A binder to the carrier domain of the polyketide synthase-nonribosomal peptide synthetase ffsA from Aspergillus flavipes faces a problem of mixed chemistry. The largely helical site places aromatic and aliphatic side chains beside serines and carboxylates, so covering its nonpolar surface risks stripping water from polar groups that then need new partners.

The target sequence is: RDSTEKLKDIWTQVLGQGMTSLHHIDAQSDFFHVGGSSLALVEVQAKIKTIFQVEVSLVQLFENPTLGAMARMVDPTA

The starting binder is a 120-residue nanobody: DVQLVESGGGLVQAGGSLRLSCAASGFIASDDLLYWGRQAPGKGREWVSFILLAIGLIAYASSVKGRFTISRDNAKNTLYLQMNNLKPEDTALYYCAKLSVRYGRRSSSWGQGTQVTVSS

Co-folded model of the target and the binder:
């Protein structure tokens, strides 16, 4: 599975099925605009470390909160 | 919004110490992210250390762990960076930032920065 699909799963796990109002998350989707918070982003960071084995800082995630930007952080070929 | 003013930079020999201050004017919410970043000549910006106030989460970039300490004085609304065992590669413009989310919208506030120069 590609990194973008794994990240979508992470966002869904963190934000819950309450994101059903958004139905389709794509590379331009902004984590905060779809309902994320600074605390939720901490959970995203932790899951990224577990799933991708990559350390990404909370500052990087906060400043670049789109799905596409996160995919590039965890997959340098992206 | 908030204004941030850094101070405490200067010229120091390698192995030396400096303490940077970032005085904030205005409200800082518990879910704001406060951090120190730096930018060396000809390089991109890199984060150095941050605090997430709501849970007291503190982190450091690997290049500064064990040498730099971030702290905050809530009463003075001031963020600090204690820098020990400075190296020439720590030479940069150091700035503080506040990153906030309100109603799904990000906002950021940045100081002008304070120059730190470490001579060998």
């Amino acid at each position: 599975r590609d990194s973008t699909e794994k990240l979508k799963d992470i966002w869904t796990q963190v934000l819950g099925q309450g994101m059903t109002s958004l139905h389709h998350i794509d590379a331009q989707s902004d984590f905060f605009h779809v309902g994320g918070s600074s605390l939720a982003l901490v959970e995203v960071q932790a899951k990224i470390k577990t799933i991708f084995q990559v350390e990404v800082s909370l500052v990087q995630l906060f400043e670049n909160p789109t799905l596409g930007a996160m995919a590039r952080m965890v997959d340098p070929t992206a | 919004d908030v204004q941030l003013v850094e101070s405490g930079g200067g010229l120091v020999q390698a192995g030396g110490s400096l303490r940077l201050s970032c005085a904030a004017s205005g409200f800082i919410a518990s879910d704001d992210l406060l951090y120190w970043g730096r930018q060396a000549p000809g390089k991109g910006r890199e984060w150095v250390s941050f605090i997430l106030l709501a849970i007291g989460l503190i982190a450091y970039a690997s290049s500064v762990k064990g040498r730099f300490t971030i702290s905050r004085d809530n009463a003075k609304n001031t963020l600090y960076l204690q820098m020990n065992n400075l190296k020439p590669e720590d030479t940069a413009l150091y700035y503080c930032a506040k990153l906030s989310v309100r109603y799904g919208r990000r906002s950021s506030s940045w100081g002008q920065g304070t120059q730190v120069t470490v001579s060998s």

All structures and binding effects described here are a model's estimates, presumably sensible but never measured. Residues are numbered sequentially along each chain, not by an antibody scheme. Substitutions are always in the binder, and each variant derives from the current lead, initially the starting design.

## Variant 1

Asp31 to Asn alters a CDR1 residue whose backbone hydrogen-bonds to target Ser38, and Ala54 to Leu enlarges a CDR2 residue that grazes target Leu39. Predicted affinity is essentially unchanged, and neither is kept. The backbone bond persists and Leu54 rests against Leu39, without evident benefit.

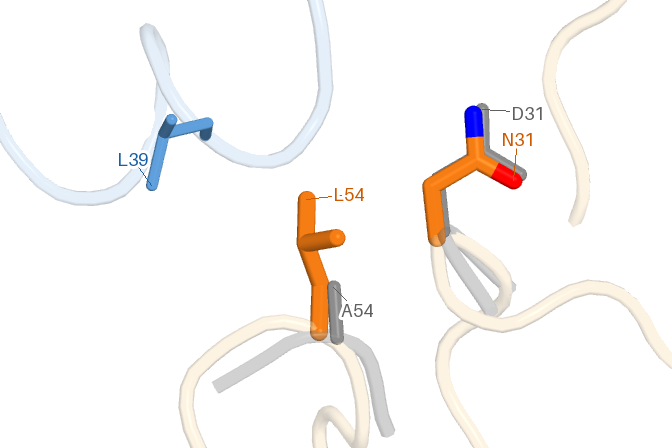
Asp31 to Asn and Ala54 to Leu with target Leu39, showing old side chains in gray, new ones in orange and the target in blue. Throughout, dashed lines are the polar contacts of just the one model drawn; the text goes by what most predictions agree on, which may be fewer bonds.

## Variant 2

CDR3 receives Leu99 to Arg, Val101 to Ile and Gly104 to Tyr. On the target, Leu99 contacts Phe62 and Glu63, Val101 contacts Phe32 and Phe62, and Gly104 skims Phe32 and His33. The variant is predicted to bind far worse and is discarded. No reliable pose emerges, but charge and bulk may both be unwelcome beside the two rings.

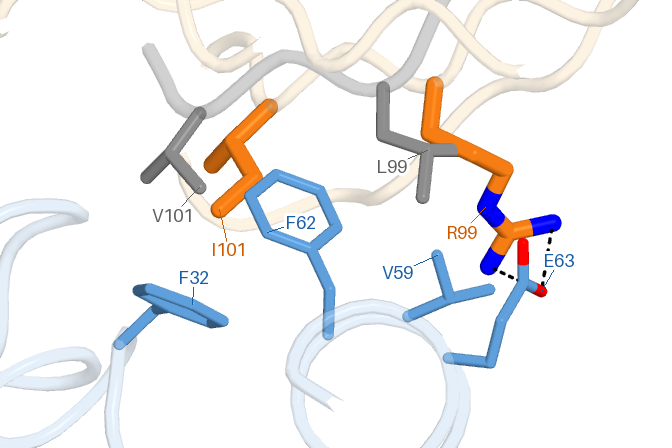
Val101 to Ile and Leu99 to Arg, with target Phe32, Val59, Phe62 and Glu63.

## Variant 3

Leu33 to Tyr replaces a CDR1 side chain lying against target Leu58, Val59 and Phe62. It comes with Leu52 to Phe and Ser100 to Phe, where contact is marginal: Leu52 with target Ser38, Leu39, Val42 and Leu58, and Ser100 with Phe62. Predicted affinity is higher, and this becomes the current lead.

Tyr33 hydrogen-bonds to the Ser38 backbone and contacts target Ser38, Leu41 and Phe62, while Phe52 covers Ser38, Leu39 and Val42. Phe100 remains peripheral. Target Glu63 loses its hydrogen bond from binder Tyr35 and its contact with binder Leu99. The rings at 33 and 52 plausibly compensate by filling space around Ser38, although no substitution is isolated.

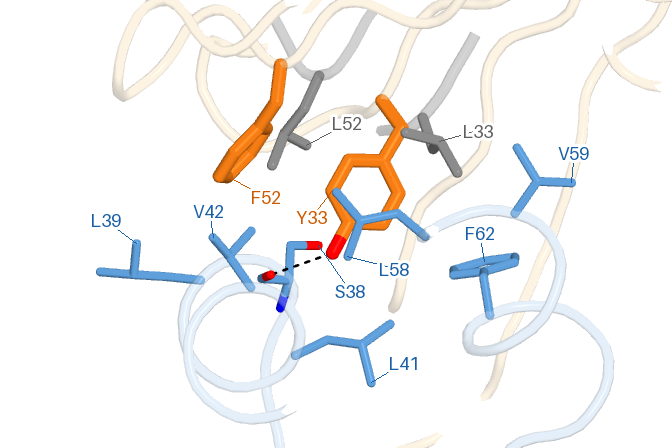
Leu33 to Tyr and Leu52 to Phe, with target residues including Ser38, Leu39, Val42 and Phe62.

## Variant 4

Tyr35 to Leu and Leu99 to Ser shrink residues touching target Val59 and Phe62, respectively, while Arg105 to Gln alters one with no stable contact. Predicted affinity is much lower, so the lead stands. The complex cannot be modelled confidently; serine may leave Phe62 poorly covered.

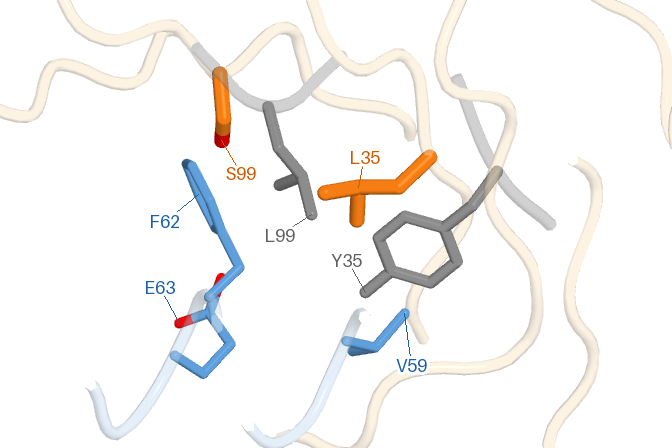
Leu99 to Ser and Tyr35 to Leu, with target Val59, Phe62 and Glu63.

## Variant 5

Tyr33 to Phe removes the hydroxyl from the residue bonded to the target's Ser38 backbone, and Phe52 to Glu replaces the ring over Ser38, Leu39 and Val42. The pair is predicted to bind far worse and is dropped. Its placement is uncertain, but a lost hydrogen bond or a carboxylate against nonpolar surface could be responsible.

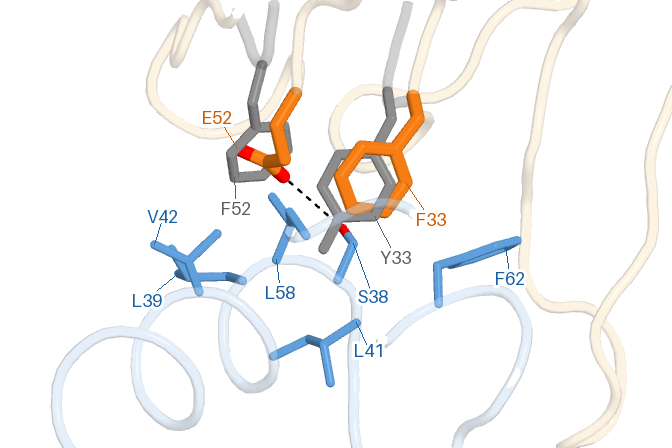
Tyr33 to Phe and Phe52 to Glu, with target residues including Ser38, Leu39 and Val42.

## Variant 6

Asp31 to Gln is paired with Ala54 to Leu. Asp31 bonds to target Ser38 through its backbone, and Ala54 now has no consistent partner. This variant is predicted to bind better and becomes the current lead. Gln31 keeps the bond, Leu54 reaches target Leu39, and binder Tyr33 adds contact with target Leu58. Since Leu54 brings no net gain in variant 1, the benefit may depend on glutamine or on the aromatic residues acquired since.

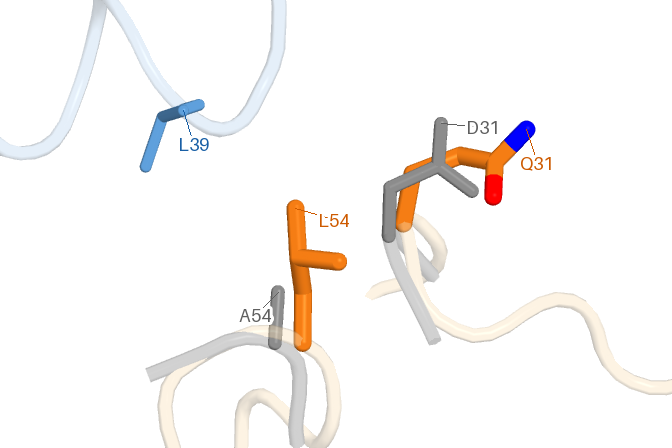
Asp31 to Gln and Ala54 to Leu, with target Leu39.

## Variant 7

CDR2 takes Phe50 to Pro, Phe52 to Ile and Leu57 to Trp. Phe50 lies on target Leu58 and Val59, Phe52 on Ser38, Leu39 and Val42, and Leu57 on Val42. Predicted affinity is far lower, and the lead is retained. No dependable structure results; proline may distort the strand while the other substitutions spoil the fit around Val42.

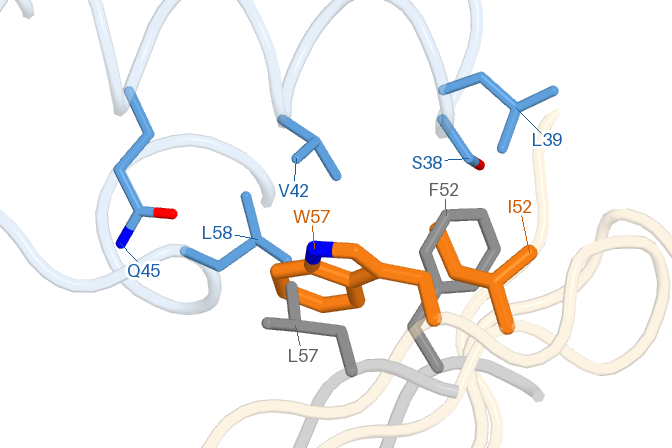
Phe52 to Ile and Leu57 to Trp, with target Ser38, Leu39, Val42, Gln45 and Leu58.

## Variant 8

Tyr35 to Lys, Phe100 to Tyr and Arg106 to Tyr come together. In this lead Tyr35 touches target Val59 and again hydrogen-bonds to Glu63, while Phe100 grazes Phe62. Arg106 forms a salt bridge with target Asp30, lies against Phe32, Phe62 and Pro65, and bonds to the Glu63 backbone. The variant is predicted to bind much worse and is set aside. Its pose is unresolved, though tyrosine seems unlikely to reproduce arginine's many interactions.

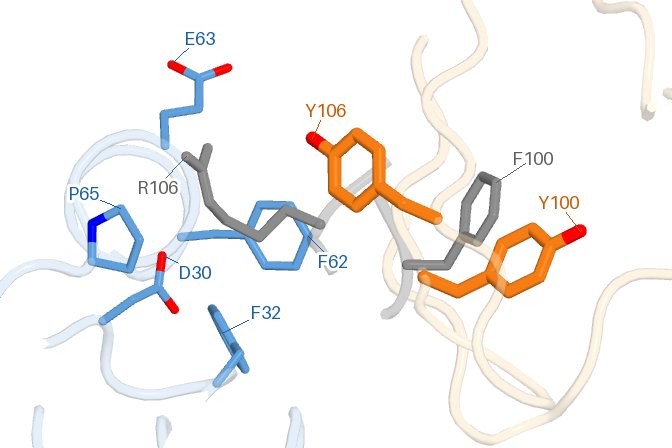
Arg106 to Tyr and Phe100 to Tyr, overlaid on the lead's pose, with target Asp30, Phe32, Phe62, Glu63 and Pro65.

## Variant 9

Tyr33 to Phe and Phe52 to Glu, both at contacts with target Ser38, are joined by Ile55 to Glu, at a contact with target Val42. Predicted affinity is far lower than the lead's. No convincing complex forms, perhaps because two carboxylates are costly to desolvate beside a valine.

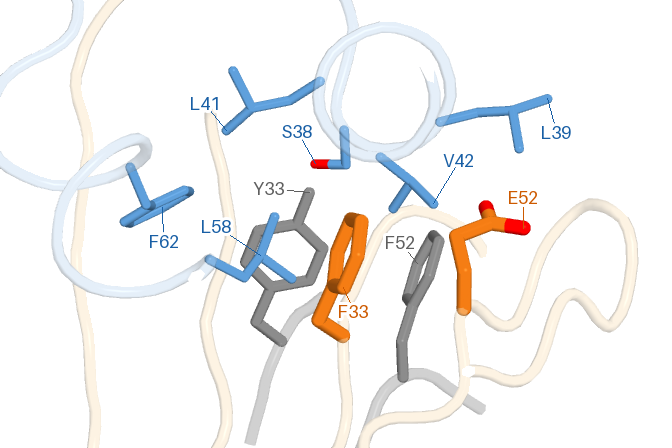
Tyr33 to Phe and Phe52 to Glu, with target residues including Ser38, Val42 and Phe62.

## Variant 10

The substitutions are Tyr33 to Arg, Tyr35 to Asn and Gly104 to Asp. Tyr33 meets target Ser38, Leu41, Leu58 and Phe62, Tyr35 meets Val59 and Glu63, and Gly104 brushes Phe32 and His33. Predicted to bind far worse, the variant is abandoned. Its contacts are uncertain, but polar replacements probably suit this largely nonpolar surface poorly.

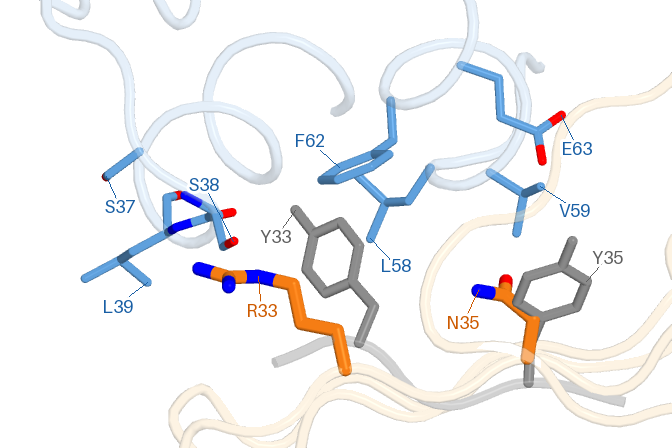
Tyr33 to Arg and Tyr35 to Asn, overlaid on the lead's pose, with target residues including Ser38, Val59, Phe62 and Glu63.

## Variant 11

Tyr33 to Phe and Arg106 to Leu alter residues that both touch target Phe62 and bond to the target backbone, at Ser38 and Glu63 respectively. Predicted affinity is much lower, leaving the lead in place. There is no trustworthy pose, but neither new side chain can donate a hydrogen bond, suggesting that hydrophobicity alone is insufficient.

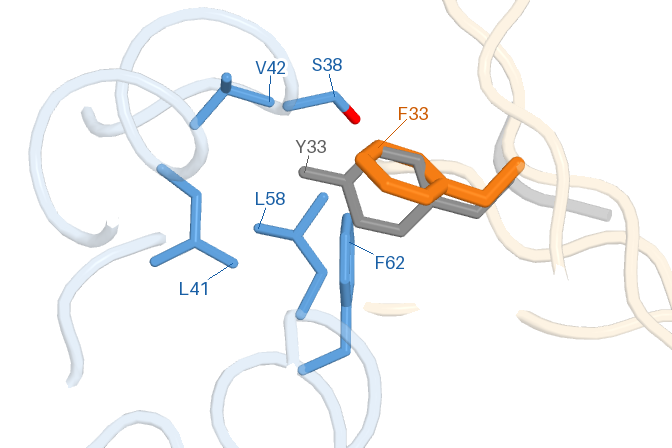
Tyr33 to Phe, with target Ser38, Leu41, Val42, Leu58 and Phe62.

## Variant 12

Tyr103 to Gly removes a side chain with no regular contact, and Ser107 to Gly one that scarcely reaches target Phe62. The variant is predicted to bind about equally well and is not adopted. Both positions remain peripheral, which may explain the tolerance, although binder Arg106 gains a hydrogen bond to the Phe62 backbone.

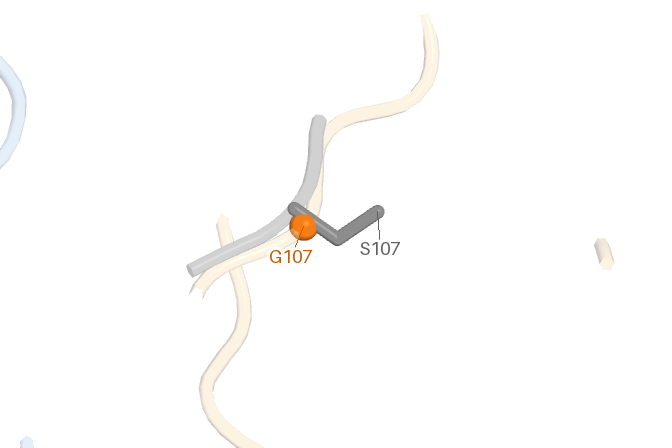
Ser107 to Gly, with no target residue near enough to draw.

## Variant 13

Phe50 to Tyr, Leu99 to Tyr and Val101 to His introduce polar rings. Phe50 contacts target Leu58 and Val59, Leu99 contacts Phe62, and Val101 contacts Phe32 and Phe62. Predicted affinity is far lower, and none is kept.

The modelled contacts nevertheless expand. Tyr50 hydrogen-bonds to the target's Leu58 backbone, Tyr99 to Glu63, and His101 to Ser38 while leaving Phe62. These contacts do not readily explain the loss; possibly the new bonds fail to repay the cost of burying polar groups.

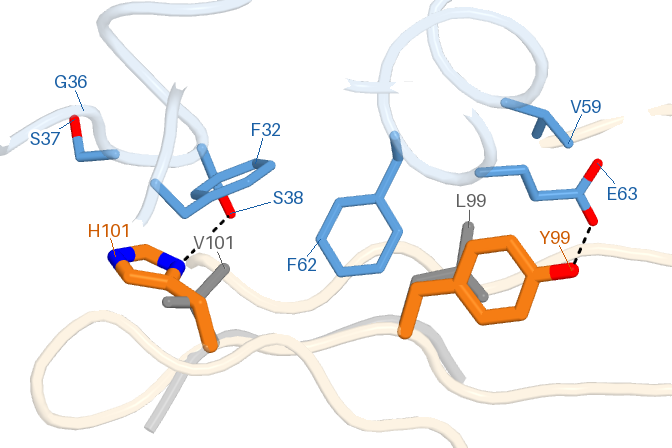
Val101 to His and Leu99 to Tyr, with target residues including Phe32, Ser38, Phe62 and Glu63.

## Variant 14

Tyr33 to Phe and Phe52 to Glu again alter the rings on target Ser38, now alongside Leu99 to Phe at a contact with target Phe62. The combination is predicted to bind far worse than the lead. It yields no credible pose, so a larger residue at 99 evidently does not rescue the pair.

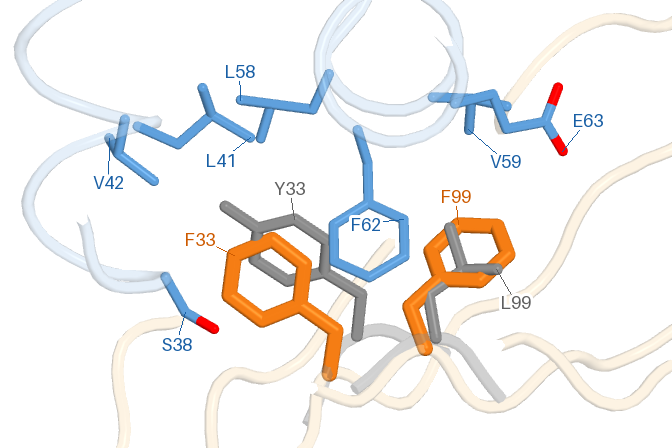
Tyr33 to Phe and Leu99 to Phe, with target residues including Ser38, Val59 and Phe62.

## Variant 15

Gln31 to Asp, Tyr33 to Leu and Phe100 to Ser restore starting residues. Gln31 and Tyr33 both hydrogen-bond to target Ser38, while Phe100 only skims Phe62. Predicted affinity is lower, and the lead holds. Leu33 contacts target Leu58 and Val59 but lacks tyrosine's hold on Ser38, Leu41 and Phe62. Contacts at 31 and 100 are unchanged, which points to position 33 without proving it responsible.

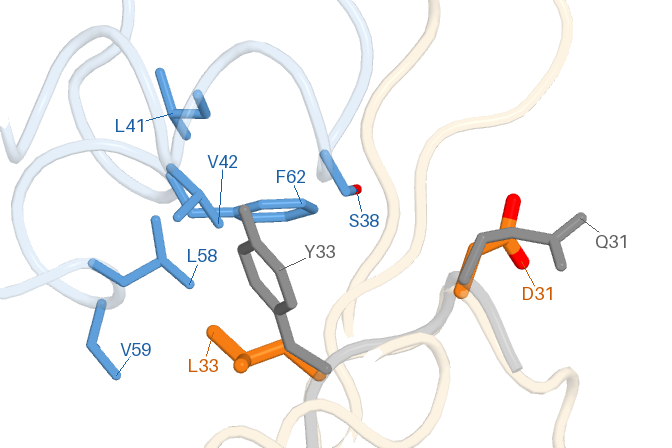
Tyr33 to Leu and Gln31 to Asp, with target residues including Ser38, Leu58, Val59 and Phe62.

## Variant 16

Phe52 to Glu replaces the ring on target Ser38, Leu39 and Val42, while Leu99 to Phe and Phe100 to Ser alter a firm and a faint contact with Phe62. This variant is predicted to bind much worse and is dropped. The pose is doubtful even with Tyr33 intact, consistent with a misplaced charge at 52 or crowding at 99.

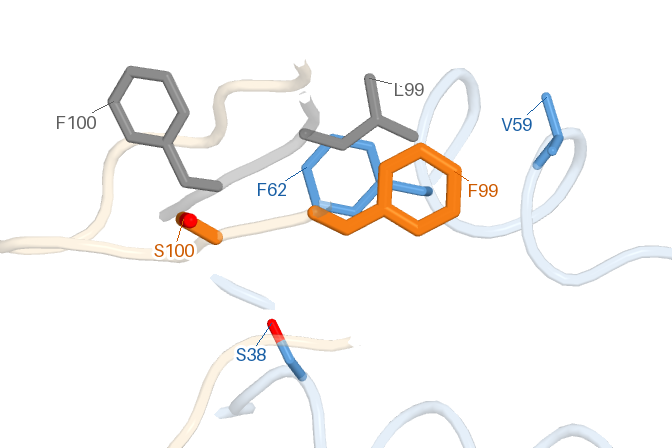
Leu99 to Phe and Phe100 to Ser, with target Ser38, Val59 and Phe62.

## Variant 17

Ala29 to Asp, Tyr35 to Leu and Ser107 to Gly are combined. Ala29 has no persistent contact, Tyr35 touches target Val59 and bonds to Glu63, and Ser107 grazes Phe62. Predicted affinity is higher, making this the current lead.

Asp29 stays off the interface, and Leu35 and Gly107 only brush Val59 and Phe62, respectively. Binder Arg106 gains a bond to the Phe62 backbone, as in variant 12, but loses its salt bridge with target Asp30, and binder Tyr33 leaves target Leu58. These contacts do not account for the gain. Tolerance of Leu35 here does suggest that variant 4 suffers from its other substitutions, most plausibly Ser99.

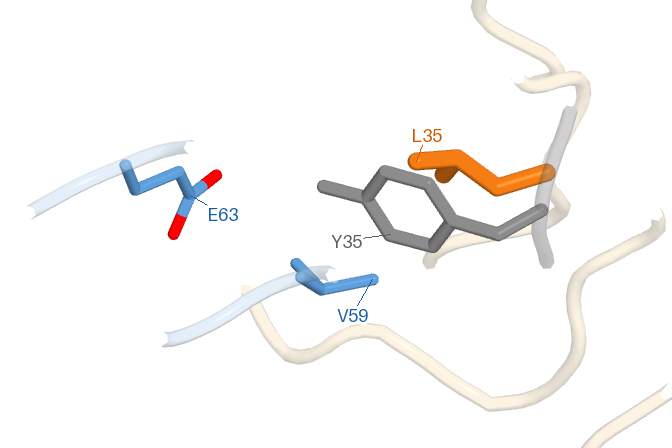
Tyr35 to Leu, with target Val59 and Glu63.

## Variant 18

Phe52 to Tyr adds a hydroxyl to the ring on target Ser38, Leu39 and Val42. Leu99 to Trp and Val101 to Trp enlarge residues on target Phe62, the latter also touching Phe32. Predicted affinity is far lower, and the lead remains. No pose is well defined; two indoles may simply not fit.

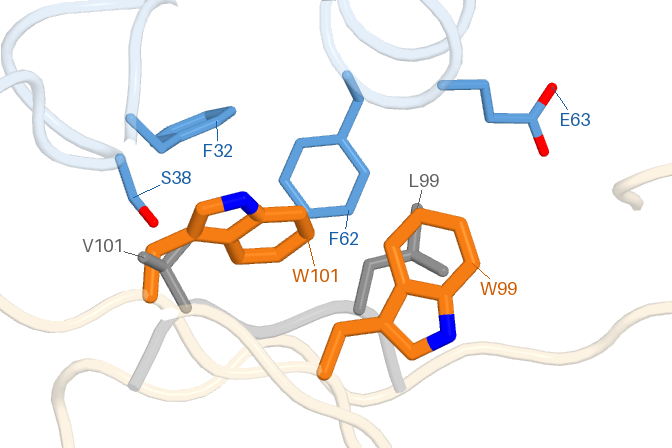
Val101 to Trp and Leu99 to Trp, with target Phe32, Ser38, Phe62 and Glu63.

## Variant 19

Phe50 to Tyr changes a contact with target Leu58. Val101 to Leu and Arg106 to Phe change residues on target Phe32 and Phe62, with Arg106 also bonding to the backbone of Phe62 and Glu63. The variant is predicted to bind far worse and is not kept. Its geometry is unreliable, but losing arginine's hydrogen bonds is one plausible cause.

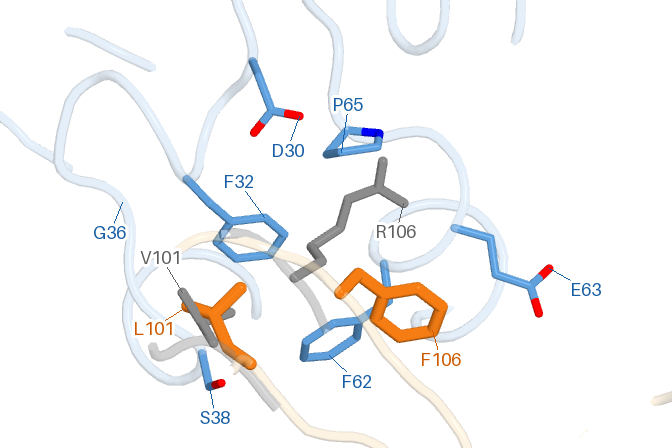
Arg106 to Phe and Val101 to Leu, with target residues including Phe32, Phe62, Glu63 and Pro65.

## The resulting design

Variant 17 is the best overall, with a confidently modelled interface and far higher predicted affinity than the start. It carries Asp29, Gln31, Tyr33, Leu35, Phe52, Leu54, Phe100 and Gly107.

Its sequence is: DVQLVESGGGLVQAGGSLRLSCAASGFIDSQDYLLWGRQAPGKGREWVSFIFLLIGLIAYASSVKGRFTISRDNAKNTLYLQMNNLKPEDTALYYCAKLFVRYGRRGSSWGQGTQVTVSS

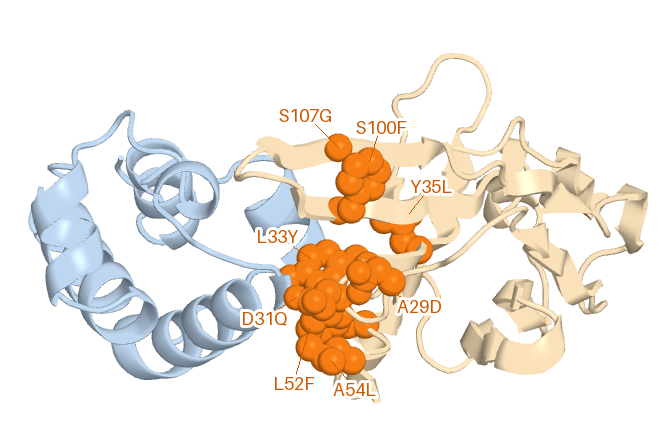
The final complex, with the target in pale blue, the binder in pale orange and side chains differing from the start as orange spheres.

## What the predictions favor

The predictions favor a nonpolar interface secured by hydrogen bonds to the target backbone, although grouped substitutions leave individual preferences inferred. Around target Ser38, Leu39 and Val42, they favor binder Tyr33 and Phe52, supported by the backbone of residue 31 and aliphatic residues at 54, 55 and 57. Binder Trp47 and Phe50 cover target Ser57, Leu58 and Val59. Against target Phe32 and Phe62, the preference is for modestly sized Leu99 and Val101 beside Arg106, whose packing and backbone bonds persist without its salt bridge. Binder Gly104 adds a backbone-to-backbone bond with target His33.

The predictions disfavor combinations that put carboxylates at binder positions 52 or 55, make 99 and 101 bulkier or more polar, or replace Tyr33, Phe50 or Arg106. Extra hydrogen bonds alone do not ensure higher predicted affinity.